Nanobody design against an archaeal inosine-5-monophosphate dehydrogenase

The starting nanobody covered a patch of short helices and loops on inosine-5-monophosphate dehydrogenase from Candidatus Bathyarchaeota, where basic side chains lay among aliphatic ones. The target sequence may represent one domain of the enzyme. All structures and outcomes here were computed, and none was tested in the laboratory.

Target sequence: MFVKDVMTSPVVTLDEHVTSNEVANVMAEKALGCVIITNKTGKPLGIITERDLVQRVLAKNLVPSNVKAKLIMTSPLVTISPNATVTDAAKQMNSLNIRRLGVVYKGSLRGIVTSKDVLGVMPELIEIIQEKTMISCVTEINQNPDVDSSLSGYCDQCDVYSENLKLVNGENICEECQSDLGD

Starting nanobody: QVQLQESGGGLVQAGGSLRLSCAASGSSIRNYAGGWYRQAPGKEREFVATIDDDGNTAYADSVKGRFTISRDNAKNTVYLQMNSLKPEDTAVYYCAVDRGGRSSVDFENGYWGQGTQVTVSS

Folding the sequences together gives this model.
């Protein structure tokens, strides 16, 4: 399951020069927990959450109309690919102690993924794993439609351990054996 | 690492002015937000003013119109011009800088100076 399958899109953005009360008004009017802050060309710069408004404006006794979004946003915006897995998103959120990631592809903001989005699919993911466990008596099917990348294990041709196996004609083949094929 | 040294504090009569300086050493603070906080005896440290790397500023309501934060990147220094001082402004004033990995008004993970005393007599 990929980030693009669970992300919120489109995202609401506001310019870096809007005031904190304008941010709050947009959040209230659209019932949003966060907004993305951009420059004038639409480049994503950061994110403001409801917690940020509480901690960085209200708790500091600042007048919201006098405080620009740029001053209180969390920057830079931490991002992830829409093609990353939900597990990758969860790991990044945990390692950086954050609950939201911007979803960016080729420099363009595509959405936001939250820890709530990840948790929302946990029951379904558990059910899928259980079904595959019951079926996996027949071996793990080629469920990796993305054909991502490096595998670790023993080469089927030479029986040497490799961290860079590729599936060739139904066999896991190491780099050395691969180069023999396509040198 | 950044080290900060405040100067310019002292005793002043109500209505007077002081200029605080916060000189940074160790690294350039050109890409840092700079800020001033103050702490009166028996009170929590409170936000006074901030300036980001682009020169945008914000002020606590109690000091707006009287205090001006500024920076001189060539001297690696942040300033606080304090005019029309009141007895309520009496506090230890702390300088802080933060690279802005979070925000320009939250310096919890930044570098802090030792503080300079400002006393305003009535």
């Amino acid at each position: 399951m990929f980030v693009k399958d669970v992300m919120t899109s489109p995202v609401v953005t506001l310019d870096e020069h809007v005031t904190s009360n304008e941010v709050a008004n947009v959040m209230a009017e659209k019932a949003l927990g966060c907004v993305i802050i951009t420059n004038k060309t639409g480049k994503p710069l950061g994110i403001i959450t409801e917690r940020d408004l509480v901690q960085r404006v209200l708790a500091k006794n600042l007048v919201p109309s006098n405080v620009k979004a740029k001053l209180i946003m969390t920057s830079p915006l931490v991002t992830i690919s829409p093609n990353a897995t939900v597990t990758d998103a969860a790991k990044q959120m945990n390692s950086l102690n954050i609950r939201r990631l911007g979803v960016v592809y080729k420099g363009s903001l595509r959405g936001i993924v939250t820890s709530k989005d990840v948790l929302g699919v946990m029951p379904e993911l558990i059910e899928i794993i259980q079904e595959k466990t019951m079926i996996s008596c027949v071996t793990e099917i080629n469920q990796n439609p993305d054909v991502d990348s490096s595998l670790s294990g023993y080469c089927d041709q030479c029986d040497v351990y490799s961290e860079n196996l590729k599936l060739v004609n139904g066999e896991n083949i190491c780099e050395e054996c691969q180069s023999d094929l396509g040198d | 690492q950044v080290q900060l040294q405040e100067s310019g504090g002292g005793l002043v009569q109500a209505g007077g002015s002081l200029r605080l300086s916060c000189a940074a050493s160790g690294s350039s603070i050109r890409n840092y937000a700079g800020g001033w906080y103050r702490q009166a005896p028996g009170k929590e440290r409170e936000f006074v003013a901030t300036i980001d790397d682009d020169g945008n500023t914000a002020y606590a309501d109690s000091v707006k119109g009287r205090f001006t934060i500024s920076r001189d990147n060539a001297k690696n220094t942040v300033y606080l011009q304090m005019n029309s001082l009141k007895p309520e402004d009496t506090a230890v004033y702390y300088c802080a800088v933060d690279r802005g990995g979070r925000s320009s008004v939250d310096f919890e993970n930044g570098y802090w100076g030792q503080g300079t005393q400002v006393t305003v007599s009535s």

Numbering runs sequentially along each chain, with no antibody scheme. At the start, the binder's CDR2 aspartates D52, D53 and D54 formed salt bridges with target K70. CDR3 made backbone hydrogen bonds to target L71 and S75 and rested against R56, K60 and I72, while the framework reached target K60, L62, V63 and N66. Every replacement was made in the binder and compared with the parent, the best design up to that point.

Trial 1. What was modeled here was N56L in CDR2 with G101L and S104A in CDR3, and it appeared to enhance binding. N56 had only grazed target K68, K70 and L71, whereas leucine settled against all three. G101 had brushed target T74 and S75, and its successor reached the nonpolar P76, V78 and L96. Position 104 kept its backbone hydrogen bond and packing with target L71. Elsewhere, binder N31 gained a hydrogen bond to the backbone of target D156, and binder K64 lost one to target N66. Added hydrophobic contact probably helped, though no single replacement could be credited. This variant became the parent.

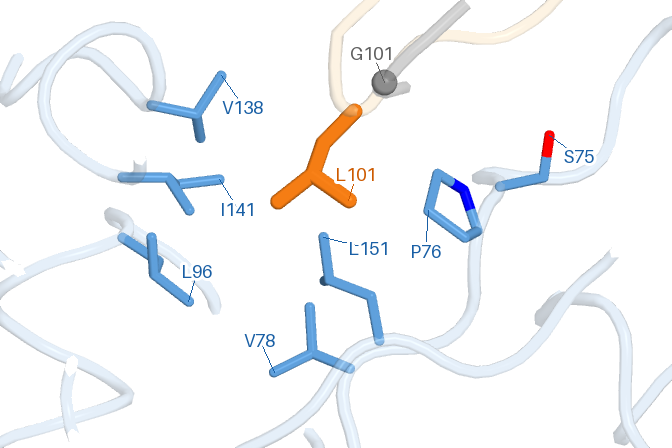
G101L near target P76, V78 and L96, with the old binder laid onto the new pose, the old side chain gray, the new one orange and the target blue. The close-ups each come from a single predicted structure, whose polar contacts are dashed; a bond that most other predictions lack is treated as absent in the text.

Trial 2. Under the variant with N31K in CDR1 and D53N and L56I in CDR2, interaction with the target was predicted to be strongly disfavoured. It could not be docked with confidence. In the parent, N31 had hydrogen-bonded to target D156, D53 had paired with K70, and L56 had lain on K68, K70 and L71. The lost charge, the longer lysine or the branching of isoleucine could each have been responsible.

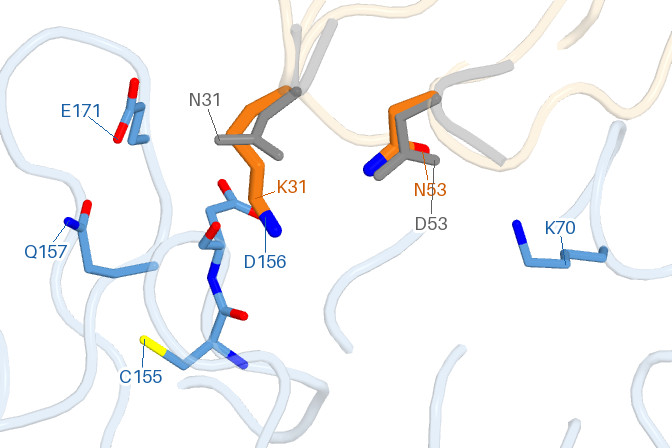
N31K and D53N on the parent's pose, with target K70, D156 and E171.

Trial 3. When S103Y was introduced in CDR3, the predicted verdict for binding was severe impairment. The serine had hydrogen-bonded to target R56 and nestled against R56 and I72, but tyrosine left no reliable pose. Although both carry a hydroxyl, the ring was probably too large for a position so close to the target.

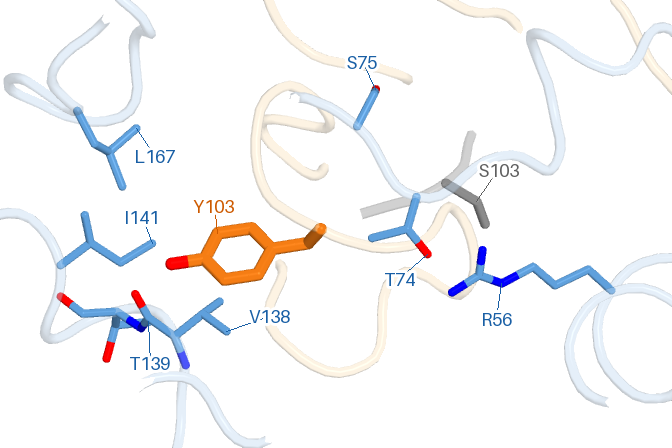
S103Y on the parent's pose, near target R56, T74 and S75.

Trial 4. The CDR3 replacement R99N was modeled next, and it appeared to leave binding essentially unaffected. Arginine had formed a salt bridge with target D156. The shorter, neutral asparagine made no lasting contact, and binder N31 also lost its hydrogen bond to D156. These polar links therefore seemed to contribute little, perhaps because water competes well for such groups. The parent was retained.

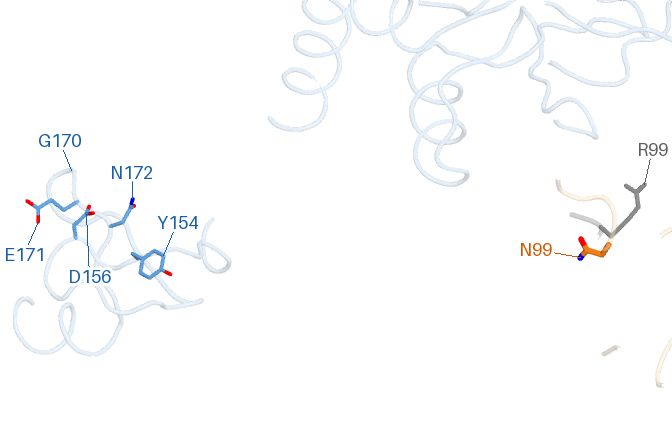
R99N with target D156, G170 and E171.

Trial 5. With L56N, L101G and A104G together, interaction was expected to be heavily disfavoured. No dependable pose emerged. The first two replacements removed the leucines that had covered target K68, K70 and L71 and target P76, V78 and L96. The third put glycine where the backbone had bonded to target L71. The variant differed from the starting nanobody only at 104, so a more flexible CDR3 may have added to the cost of the lost packing.

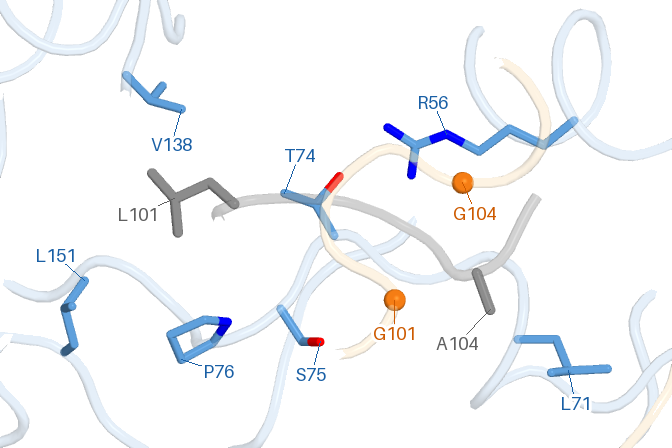
L101G and A104G on the parent's pose, with target L71, S75 and P76.

Trial 6. When L56N and L101G were combined with S103G instead, the computed verdict was again severe impairment, and the binder's placement was uncertain. Besides losing both leucines, this variant gave up the serine hydroxyl at 103, where the parent had hydrogen-bonded to target R56. The two trials were consistent with a need for side chains along this stretch of CDR3, but neither separated that from the loss of the leucines.

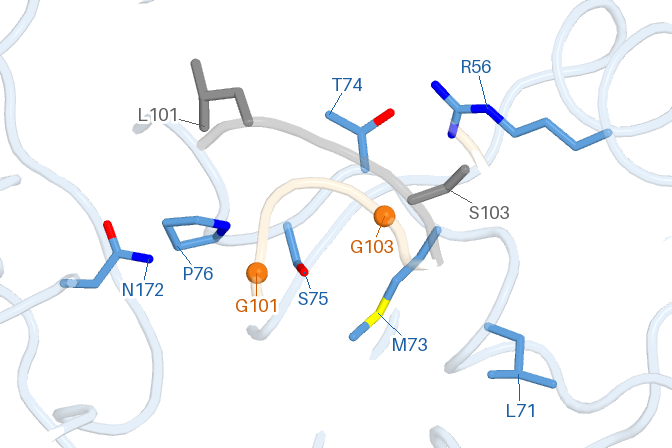
L101G and S103G on the parent's pose, with target R56, S75 and P76.

Trial 7. What was modeled in this case was A58M in CDR2 with R99M and R102H in CDR3, and it appeared to impair binding greatly. There was no trustworthy complex to inspect. A58 had just reached target L71, R99 had paired with D156, and R102 had made a backbone hydrogen bond to S75. Since trial 4 had tolerated losing the R99 salt bridge, the added bulk at 58 or the ring at 102 seemed likelier causes.

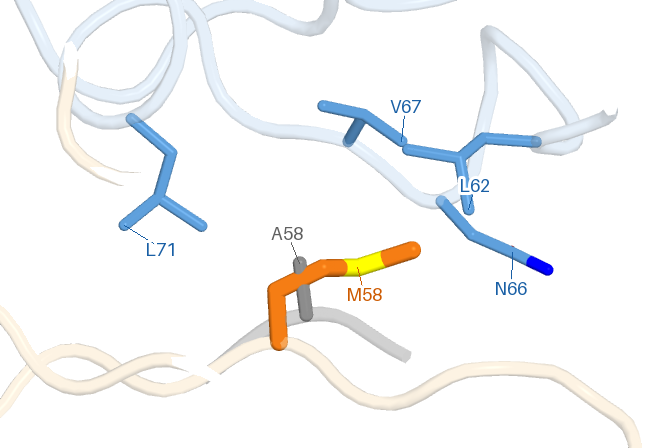
A58M with target L62, N66, V67 and L71.

Trial 8. Under the CDR3 variant G100R, interaction was predicted to be disfavoured. Glycine had skimmed target S75 and P76, and arginine only skimmed S75, finding no partner for its charge. Binder D53 also lost its salt bridge to target K70. The long side chain may have shifted the loops, but the contacts did not show how.

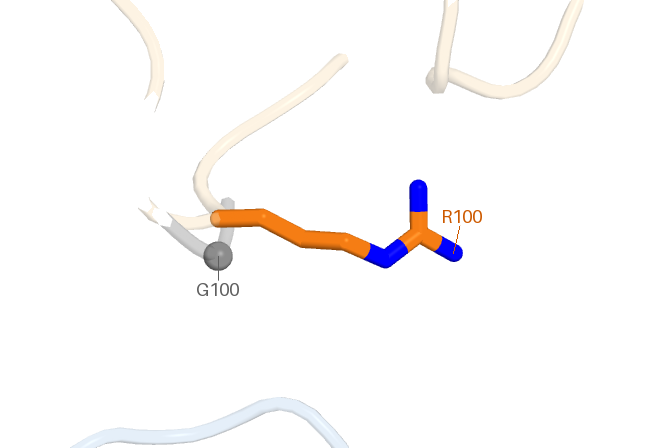
G100R, with no target residue close enough to be drawn.

Trial 9. With R102Y introduced in CDR3, the predicted verdict was a large impairment. The arginine had held target S75 through its backbone, a bond tyrosine could in principle also make, yet the variant found no convincing pose. Together with the histidine in trial 7, this suggested that a ring was hard to accommodate here.

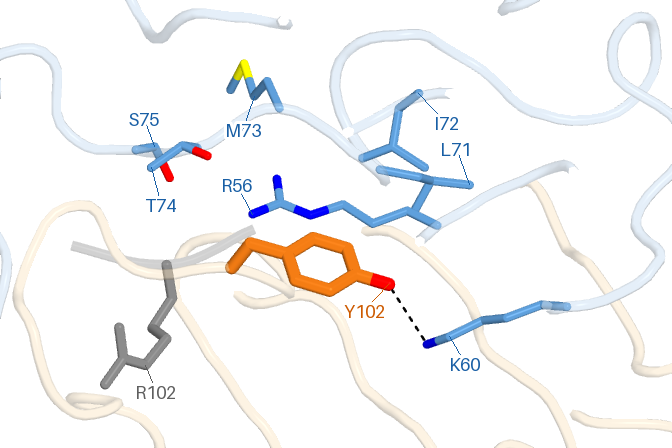
R102Y with target R56, M73, T74 and S75.

Trial 10. The CDR2 set D52Y, D54S and A58L was modeled, and it appeared to weaken binding sharply. The binder could not be placed reliably. D52 and D54 had both formed salt bridges with target K70, and D52 had also leaned on L71. Removing two of the three carboxylates around that lysine was a plausible cause, although the larger side chains at 52 and 58 could also have crowded the surface near L71.

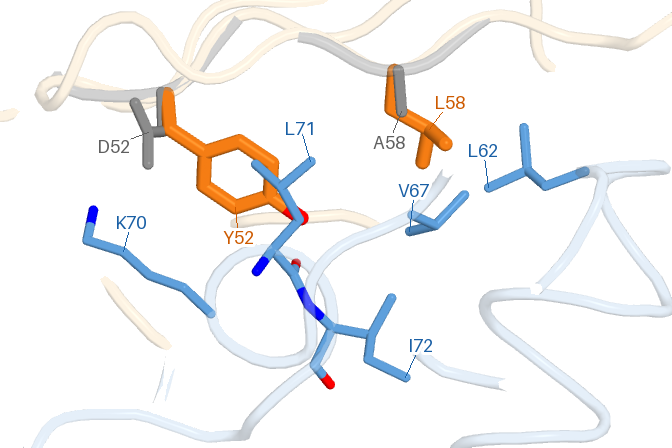
D52Y and A58L on the parent's pose, with target V67, K70 and L71.

Trial 11. Under the variant with Y59F in CDR2 and G100D and L101T in CDR3, interaction was predicted to be about unaffected. Position 59 stayed at the fringe of target L62. Neither D100 nor T101 kept a stable contact, so the leucine's packing on target P76, V78 and L96 disappeared, and binder V105 came away from target K60. The contacts did not explain why this cost so little, but L101 was apparently dispensable in this combination. The parent stayed in place.

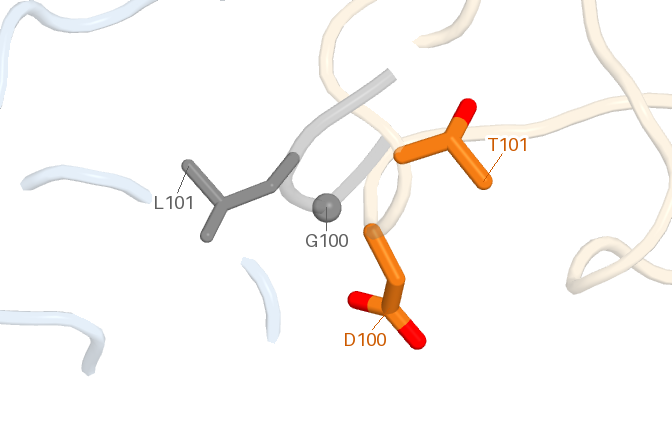
L101T and G100D, with the old binder laid onto the new pose and no target residue near enough to draw.

Trial 12. When V105I was introduced in CDR3, the predicted verdict was improvement. Valine had rested on target R56, K60 and I72, while isoleucine rested on K60 and L71. The neighbouring binder residue D106 gained packing and a salt bridge with target R56. One extra carbon probably fitted this partly aliphatic surface better and repositioned the aspartate. The variant became the parent.

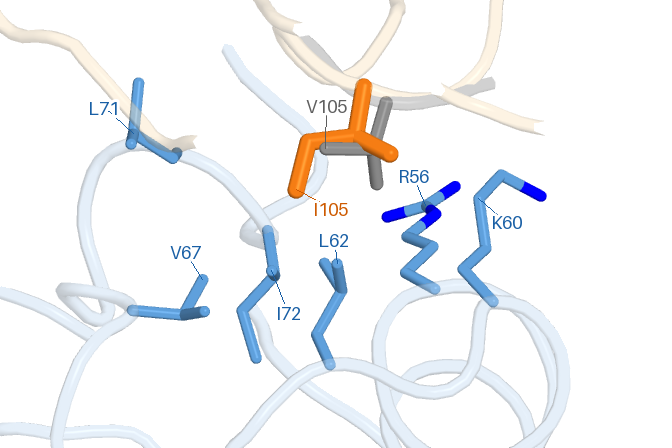
V105I with target R56, K60, L71 and I72.

Trial 13. What was modeled here was N31R in CDR1, D52E in CDR2 and L101F in CDR3, and it appeared to impair binding severely. No pose was credible. N31 had hydrogen-bonded to target D156, D52 had engaged K70 and L71, and L101 had lain on P76, V78 and L96. All three side chains grew, so crowding was possible even though position 52 kept its charge.

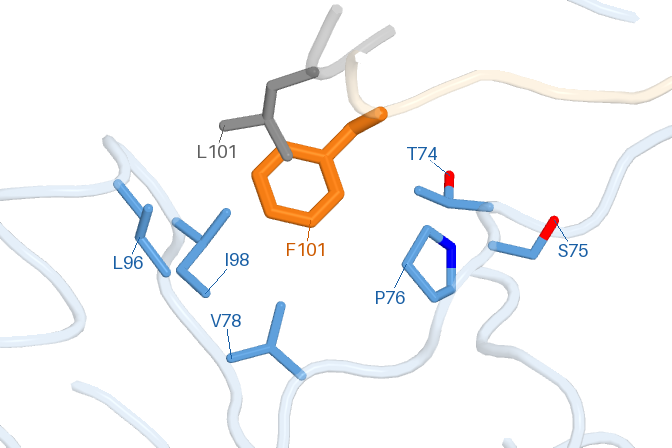
L101F with target P76, V78 and L96.

Trial 14. Under the CDR3 variant D106Y, interaction was expected to be strongly disfavoured. In this parent the aspartate had formed salt bridges with both target R56 and K60. Tyrosine substituted a large neutral ring and gave no well-defined complex, which suggested that this basic pair was better served by a compact acid.

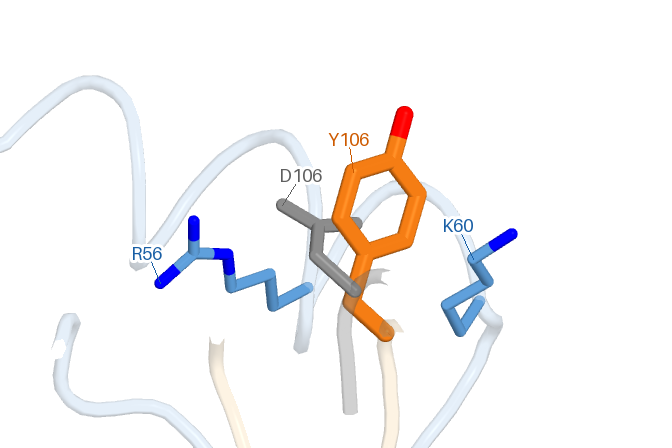
D106Y with target R56 and K60.

Trial 15. With G34A in CDR1 and R102S and A104S in CDR3, the computed verdict was improvement. Position 34 had no persistent target contact before or after. S102 preserved the backbone hydrogen bond to target S75, and the restored S104 preserved the bond and packing with L71. Binder L101 gained its own backbone bond to S75 while leaving target P76. The smaller residue at 102 may have let the loop lie closer, or A34 may have steadied the fold, but their effects were not separated. All three replacements were carried forward.

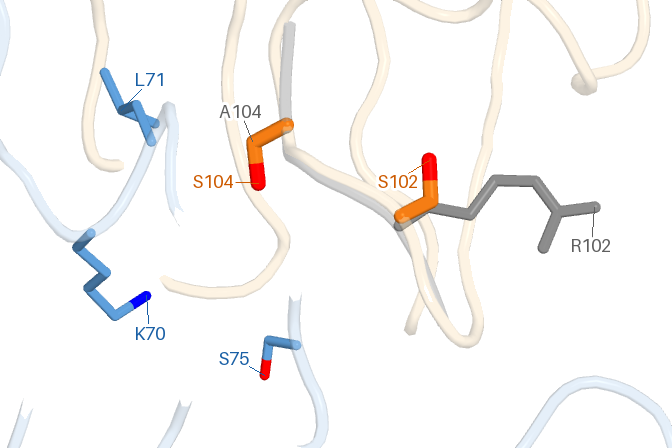
R102S and A104S with target K70, L71 and S75.

Trial 16. The CDR1 replacement Y32I was modeled, and it appeared to impair binding greatly, leaving the pose unresolved. Tyrosine had made only glancing contact with target G170, too little to explain the result. Its ring may have supported the binder's own loops in a way isoleucine could not.

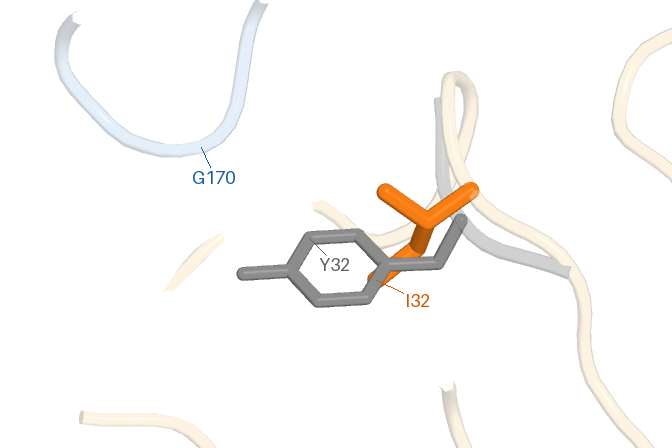
Y32I on the parent's pose, with target G170.

The best design overall came from trial 15 and differed from the start by G34A, N56L, G101L, R102S and V105I. Its predicted binding was far better than that of the starting nanobody, and its interface was modeled with moderate confidence.

Final nanobody: QVQLQESGGGLVQAGGSLRLSCAASGSSIRNYAAGWYRQAPGKEREFVATIDDDGLTAYADSVKGRFTISRDNAKNTVYLQMNSLKPEDTAVYYCAVDRGLSSSIDFENGYWGQGTQVTVSS

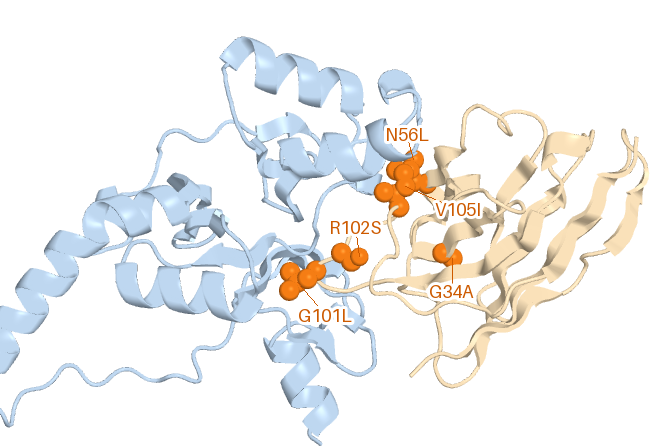
The whole final complex, with the target pale blue, the binder pale orange and the side chains that differ from the start as orange spheres.

The predictions favoured a binder whose CDR3 backbone bonded to target L71 and S75, with small side chains at 102 to 104, serine at each in the best design. They favoured compact acids against the target's basic residues, with D52 and D54 at K70 and D106 at R56. Aliphatic packing completed the interface: isoleucine at 105 by target R56, K60 and I72, and leucine at 56 over K68, K70 and L71, though the latter was never tested alone. Binder R99 and L101 made contacts but seemed less essential. The predictions argued against tyrosine at 102, 103 or 106, arginine at 100 and isoleucine in place of Y32. Less certainly, because these came only in combinations, they disfavoured glycine at 103 or 104, bulk at 58 and removal of the acids facing target K70.